Interviewer: What surface of the target does this binder cover?

Designer: A mostly helical patch on a DUF7693 domain-containing protein from Gammaproteobacteria, where tryptophan, leucine and isoleucine side chains lie among charged ones. The binder is an 88-residue minibinder. Every structure and outcome here is computed, with none measured in a lab.

Interviewer: The target's sequence is: MPCVSSREAWQCLRDAALGILALDIVARLPDGQIEVHVDGWSLSLLLDGEGLACCTGCQSPDGRQADLEQWHRYGTNPVDHLSIWERDRIEQLLKPIPIPL

The starting binder is: SNKPSYTKEDLEEILDEVTALFEKRKAEAEARGEDEDAEVPYTPGGGISVKDMEKVLVFLREAIKNINSEREALSMGRFLLEIKRALQ

Predicted starting complex, target first:
């Protein structure tokens, strides 16, 4: 079964960073992964102390999947295709809402 | 301070150059009989449709207005030059 290429997943992230597609946060995991939906895609994004580190996996609307192992074999991570400005935009979209005092 | 920076005017000038290069690519696509789904270069990561690039350019012009730090300006300037190089 064909897997999702890093460029396909990058296109989703690019469109989210540029406001073309909405990015919805689905879950925030204790290990720093954030699960998001973009236009029917599901993506897992890893934030560390330096910001957005990588996309750890995704699923396309038609059920194709990929993770770090497959992207390592076929090329670079989807996050590596983002410019610094686009990456900063994604990080901004991933920030939690401030907790009221 | 000798830190490199871009003014908002610098960024708008680069964006104007990007827009002009894009319009040239759009006109070439139209001359080939292609529609707004035609792809133009965007960044080394890949291309973008004519329709989507028009949305990107509008978004970026607004984003320049909202820059409030030298770090944001530098990041935007490098990004705009990357797009410019792709369209050349």
């Amino acid at each position: 079964m064909p897997c999702v290429s890093s460029r396909e997943a990058w296109q989703c992230l690019r469109d989210a960073a540029l406001g073309i597609l909405a990015l919805d946060i689905v879950a925030r995991l204790p290990d720093g992964q954030i699960e998001v939906h973009v236009d029917g895609w599901s993506l897992s994004l890893l934030l560390d102390g330096e910001g957005l580190a990588c996309c750890t996996g995704c699923q396309s609307p038609d059920g194709r999947q990929a993770d770090l192992e497959q992207w390592h074999r076929y090329g670079t991570n989807p996050v590596d295709h983002l410019s610094i400005w686009e990456r900063d935009r994604i990080e901004q979209l991933l920030k939690p809402i401030p907790i009221p005092l | 301070s000798n830190k490199p920076s871009y003014t908002k005017e610098d960024l708008e000038e680069i964006l104007d150059e990007v827009t002009a290069l894009f319009e040239k690519r759009k006109a070439e696509a139209e001359a080939r009989g292609e529609d707004e789904d035609a792809e133009v270069p965007y960044t080394p990561g890949g291309g973008i449709s004519v329709k989507d690039m028009e949305k990107v350019l509008v978004f970026l012009r607004e984003a320049i207005k909202n820059i409030n730090s030298e770090r944001e300006a530098l990041s935007m300037g490098r990004f705009l030059l990357e797009i410019k190089r792709a369209l050349q």

How do they meet?

Designer: The binder's second and third helices surround the target's Trp85 and reach its Leu18 and Ile20. Two binder strands and the loop between them face the target's Arg7, Trp10 and Arg14, and binder Tyr42 hydrogen-bonds to target Glu86.

Interviewer: The first trial is F79Q. Does the binder attach better than before?

Designer: No, it is predicted to attach far less well. Phe79, on the binder's third helix, lies against the target's Ser83, Trp85 and Glu86. With glutamine, no reliable bound arrangement emerges. A flexible polar side chain probably cannot replace that broad hydrophobic ring.

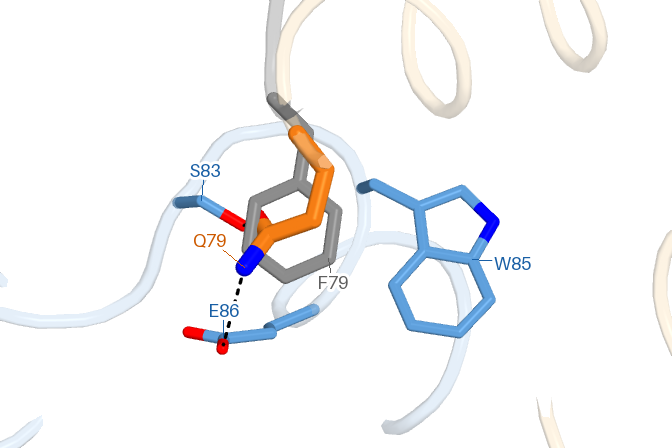
F79Q, with the old side chain in gray, the new one in orange, and target residues Ser83, Trp85 and Glu86 in blue. Throughout, dashed lines are the polar contacts of just the one model drawn; the text counts only contacts that most of the models share.

Interviewer: Does L60F do anything to binding at all?

Designer: Yes, it weakens predicted binding. Leu60, on the binder's second helix, touches the target's Trp85. Phenylalanine keeps that contact and reaches target Leu18, but binder Asp52 loses target Ile20. The larger ring may nudge the helix out of position.

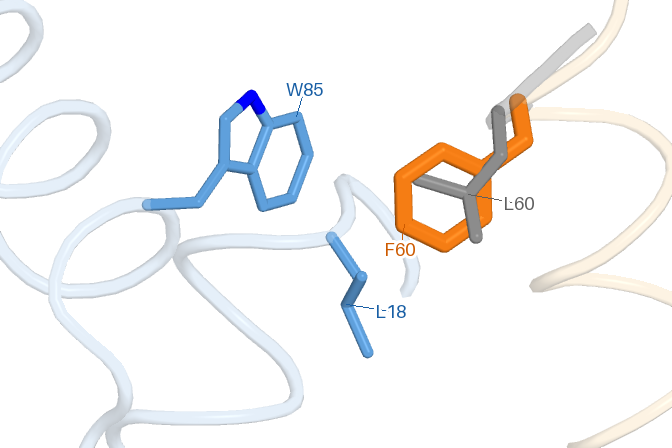
L60F beside the target's Leu18 and Trp85.

Interviewer: Would you expect E12L with A63Q to loosen the binder's hold?

Designer: No, the modelled hold tightens greatly, and this becomes the running best, with both substitutions carried forward. Binder position 12, on the first helix, has no lasting target contact before or after. On the second helix, Ala63 rests against the target's Trp85, whereas glutamine only grazes Trp85 and Arg89. Binder Tyr42 now also leans on target Glu86, while binder Ser75 stops pressing against Trp85. These shifts don't readily explain so large a gain, and neither substitution can take the credit alone.

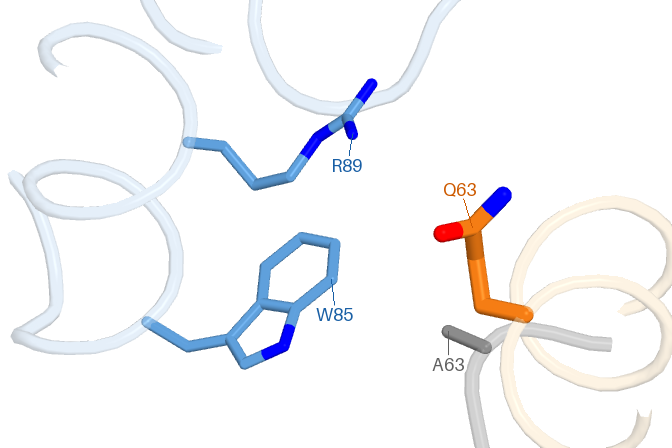
A63Q near the target's Trp85 and Arg89.

Interviewer: Is G47D with F79W a gain or a loss for binding?

Designer: Seemingly a large loss, with the prediction no longer settling on a bound position. Gly47, on the binder's second strand, has a backbone hydrogen bond to the target's Arg14 in the running best. Aspartate might disturb that strand, or tryptophan might be too bulky for the space binder Phe79 fills. This trial cannot separate the two.

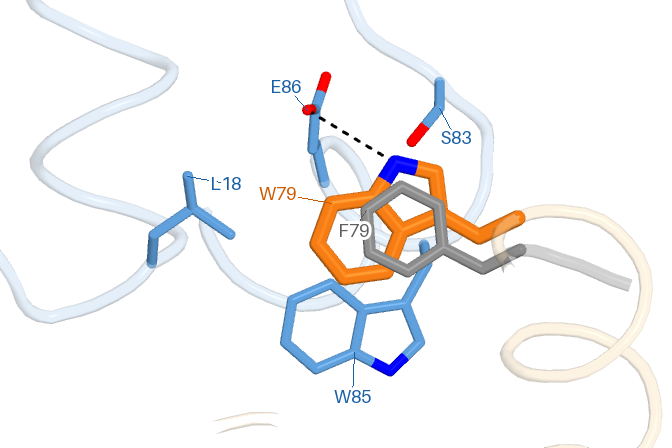
F79W among the target's Leu18, Ser83, Trp85 and Glu86.

Interviewer: After T43S and M53R, does the binder attach better?

Designer: No, it is expected to attach less well. Binder position 43, on the first strand, just brushes the target's Trp10 either way, and position 53, on the second helix, stays out of steady contact. Other binder residues even gain contacts with target Leu18 and Ile20, so the contacts don't explain the loss.

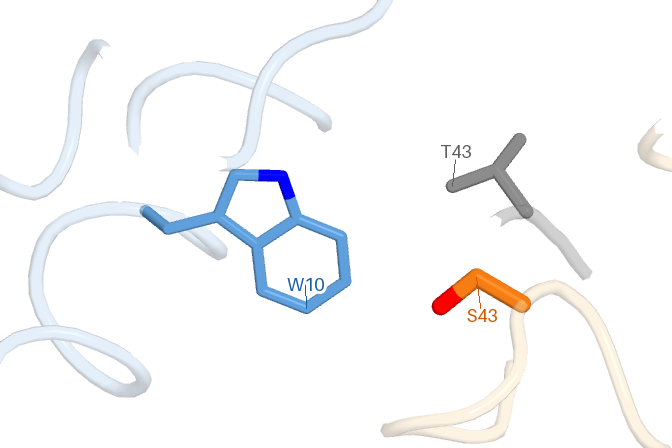
T43S next to the target's Trp10.

Interviewer: Does Q63Y change binding at all?

Designer: Not really, it is predicted to be neutral. Tyrosine lies more fully against the target's Trp85 than glutamine does. Binder Gly45 gains a backbone hydrogen bond to target His81, and binder Asp52 a salt bridge to target Arg14. However, the binder's Gly47, Asp52 and Leu60 lose their respective contacts with Arg14, Ile20 and Trp85. The changes may cancel, and the running best keeps Gln63.

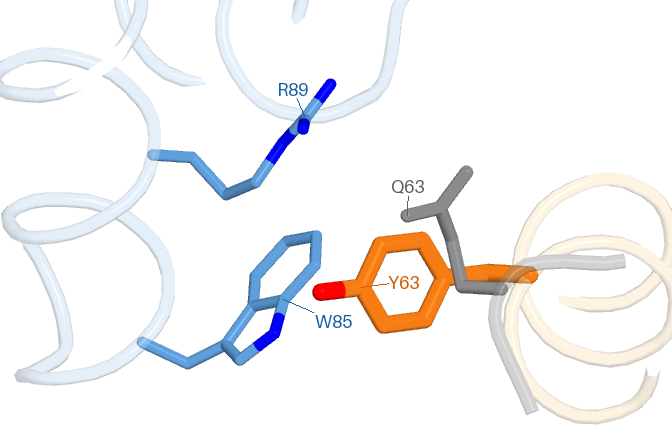
Q63Y beside the target's Trp85 and Arg89.

Interviewer: Would G45N with D52E loosen the hold?

Designer: Yes, the computed hold loosens a great deal. Gly45, in the binder's loop, only skims the target's Trp10 and His81, while asparagine sits against His81 and hydrogen-bonds to its backbone. On the binder's second helix, Glu52 gains a salt bridge to target Arg14 but gives up target Ile20. New polar contacts are evidently no guarantee of improvement.

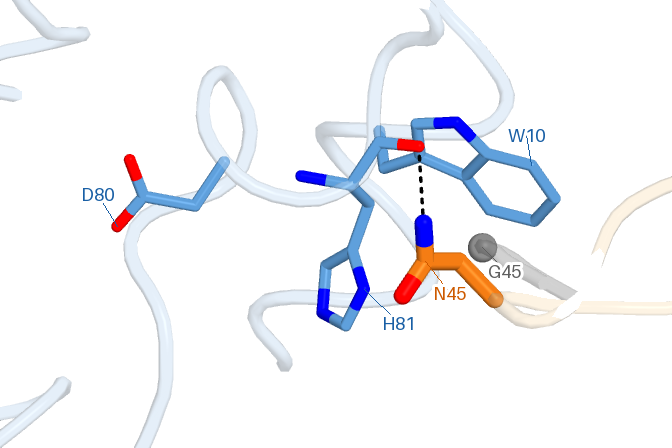
G45N with the target's Trp10, Asp80 and His81.

Interviewer: And D52E alone, gain or loss?

Designer: A predicted loss, though smaller than the pair's. Glutamate again trades contact with the target's Ile20 for the Arg14 salt bridge, and remains near the like charge of target Asp15. The bridge may not repay the lost contact and the cost of ordering a longer side chain. The comparison also suggests that G45N adds harm of its own alongside D52E.

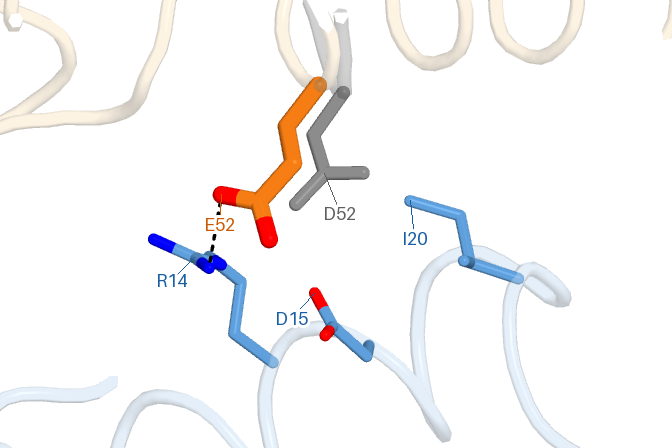
D52E near the target's Arg14, Asp15 and Ile20.

Interviewer: Does the binder attach better with G47K?

Designer: No, its modelled attachment is weaker. The backbone hydrogen bond to the target's Arg14 survives, but binder Tyr42 exchanges target Trp10 for Leu18. Binder Val56 and Gln63 gain contact with target Ile20 and Trp85 respectively, to no net benefit. Perhaps the strand suits glycine's flexibility, or lysine's positive charge sits poorly near the target's arginines.

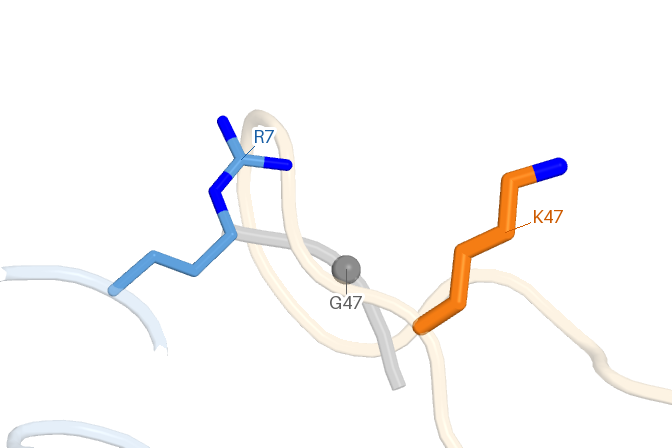
G47K beside the target's Arg7.

Interviewer: Do G45I and M76V together affect binding?

Designer: Yes, they sharply weaken it in the prediction. Binder Ile45 presses on the target's His81 but no longer touches Trp10. On the binder's third helix, Val76 meets target Trp85 as methionine does. Binder Tyr42 and Phe79 gain target Leu18, while Tyr42 stops leaning on Glu86. Both new residues branch close to the backbone, which can strain a turn or a helix, but either could be responsible.

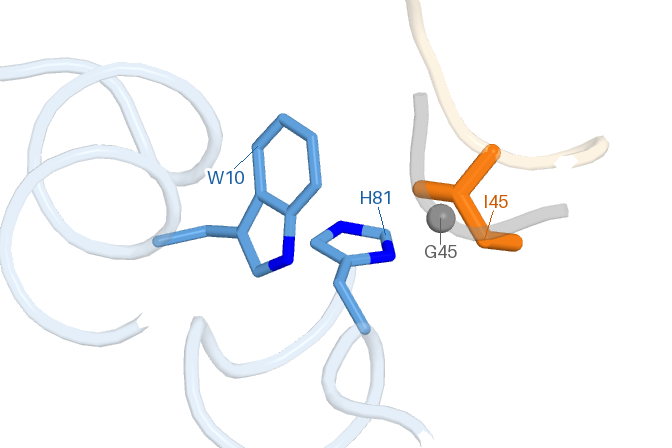
G45I next to the target's Trp10 and His81.

Interviewer: Would you expect a looser hold from G45R with F59Y?

Designer: Yes, a much looser one is predicted. Binder Arg45 reaches the target's Arg7, Trp10 and His81 and forms a salt bridge with Glu86. On the binder's second helix, Tyr59 keeps phenylalanine's contacts with target Leu18, Gly19 and Trp85 and adds a hydrogen bond to Arg89. Yet binder Tyr42 loses Trp10, and binder Ile48 loses target Arg14. The additions may displace more useful contacts.

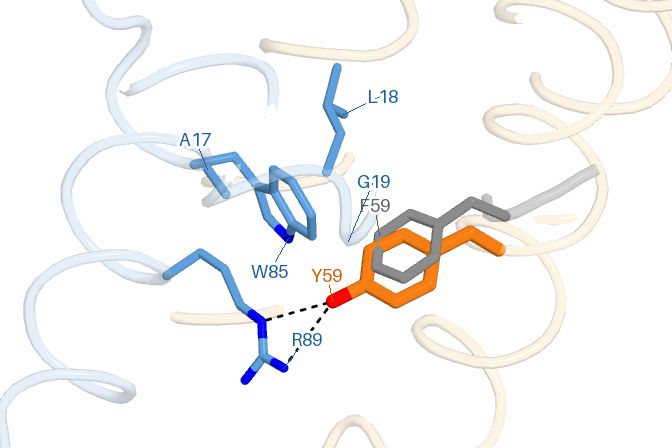
F59Y among the target's Leu18, Gly19, Trp85 and Arg89.

Interviewer: Is I48V with F59L a gain or a loss, in your view?

Designer: Seemingly a heavy loss of predicted binding. On the binder's second strand, Val48 still meets the target's Arg14. Binder Leu59, though, only grazes target Leu18 and Ile20, where phenylalanine covers Leu18, Gly19 and Trp85. Losing the ring is a plausible cause, but it isn't isolated.

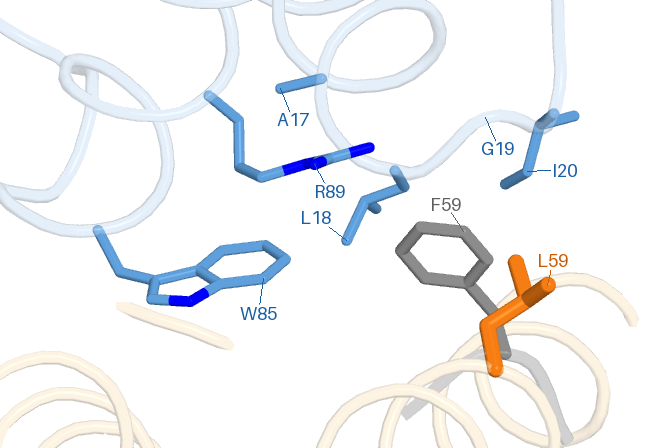
F59L near the target's Leu18, Gly19, Ile20 and Trp85.

Interviewer: Does I48L with F59Y make the binder attach better?

Designer: No, it is computed to attach less well. Binder Leu48 keeps the target's Arg14 and adds Leu18. Binder Tyr59 hydrogen-bonds to target Arg89 and the backbone of Ala17, but leaves Trp85, and binder Tyr42 again loses target Trp10. Polar bonds may be a poor exchange for tryptophan contacts, although F59Y has a partner both times.

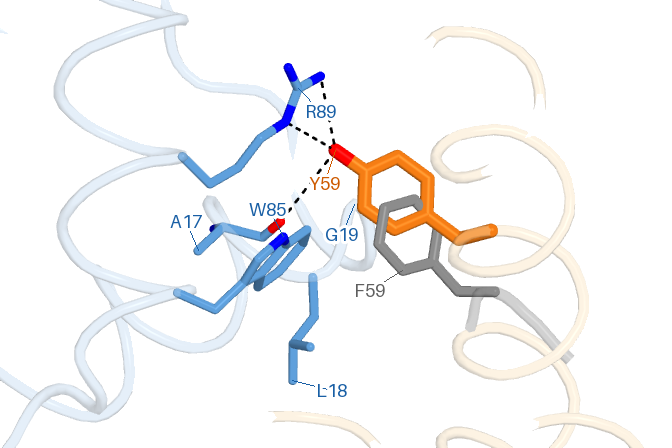
F59Y with the target's Ala17, Leu18, Gly19, Trp85 and Arg89.

Interviewer: Does G45A do anything to binding?

Designer: Yes, it strengthens predicted binding and joins the running best. Alanine sits snugly against the target's Trp10 and His81, which glycine only skims. Its methyl group probably fills a small gap without crowding the loop. Binder Tyr42 and Phe79 also gain target Leu18, but that happens in losing trials too, so it is unlikely to be the whole explanation.

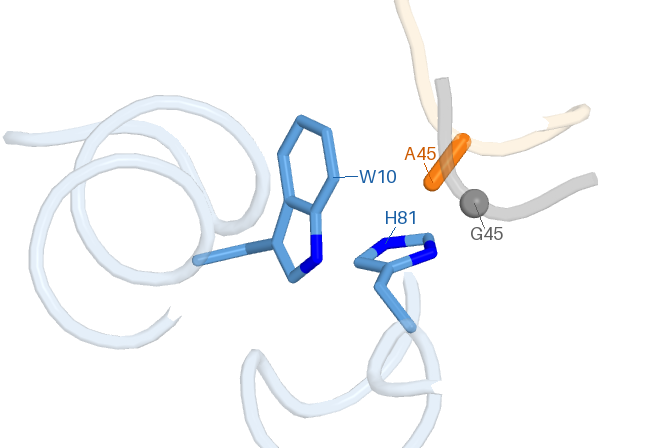
G45A beside the target's Trp10 and His81.

Interviewer: Would L60I with F79I loosen the hold?

Designer: Yes, the modelled hold is far looser than in the new running best. Binder Ile60 hardly reaches the target's Trp85. Binder Ile79 keeps Trp85 but drops target Leu18, Ser83 and Glu86, and binder Tyr42 loses target Trp10. Both replacements are hydrophobic, so shape appears to matter, though their separate costs are unknown.

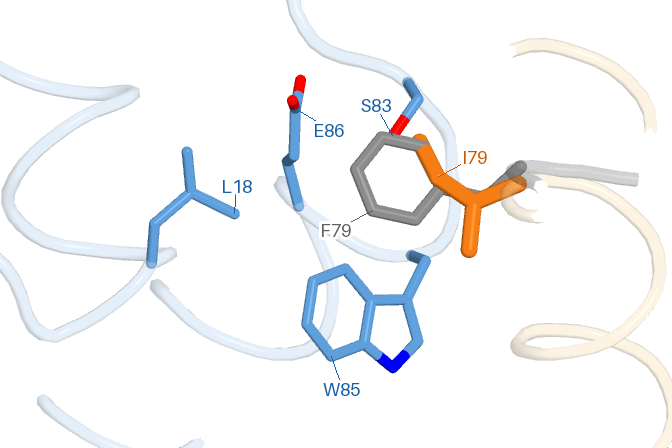
F79I among the target's Leu18, Ser83, Trp85 and Glu86.

Interviewer: Is V56W a gain or a loss?

Designer: A large predicted loss. Val56, on the binder's second helix, nestles against the target's Leu18. With tryptophan, the binder has no dependable placement on the target, probably because the ring cannot fit where valine sits.

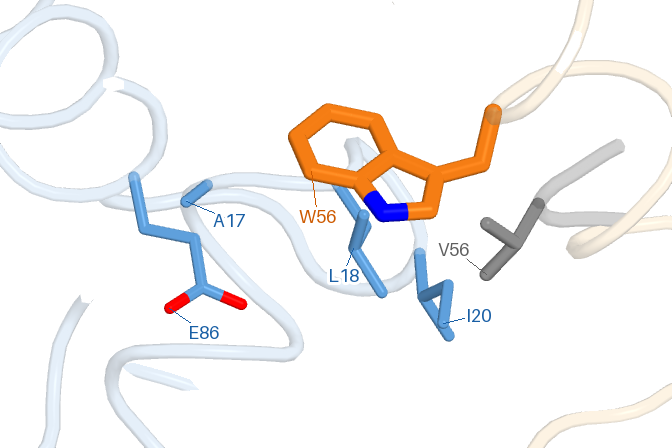
V56W near the target's Ala17, Leu18, Ile20 and Glu86.

Interviewer: Which design is best overall?

Designer: The one carrying E12L, G45A and A63Q, which is predicted to bind far better than the start. Its interface is modelled with confidence and includes a salt bridge from binder Arg71 to target Asp88.

Its sequence is: SNKPSYTKEDLLEILDEVTALFEKRKAEAEARGEDEDAEVPYTPAGGISVKDMEKVLVFLREQIKNINSEREALSMGRFLLEIKRALQ

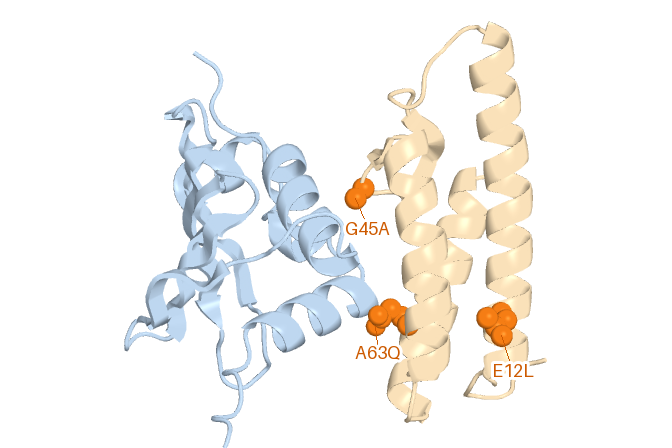
The whole final complex, with the target in pale blue, the binder in pale orange and the side chains that differ from the start as orange spheres.

Interviewer: What does this target want from a binder?

Designer: The predictions favor closely fitted hydrophobic side chains around the target's Trp85 and Leu18. In the binder, single substitutions support phenylalanine over glutamine at 79, and compact valine at 56 and leucine at 60 over larger rings. Binder Phe59, Met76 and Ile48 also look worth keeping, though that evidence comes from paired substitutions. Binder Leu12 and Gln63 are favored as a pair, with tyrosine doing about as well at 63.

Toward the target's Trp10, Arg14 and His81, the predictions favor small binder residues, alanine at 45 and glycine at 47. Nearby, binder Tyr42 spans target Trp10, Arg14, Leu18 and Glu86, although no trial replaces it. They disfavor bulk in that loop and strand, lengthening binder Asp52 to glutamate, and adding salt bridges or hydrogen bonds at the expense of close contacts already in place.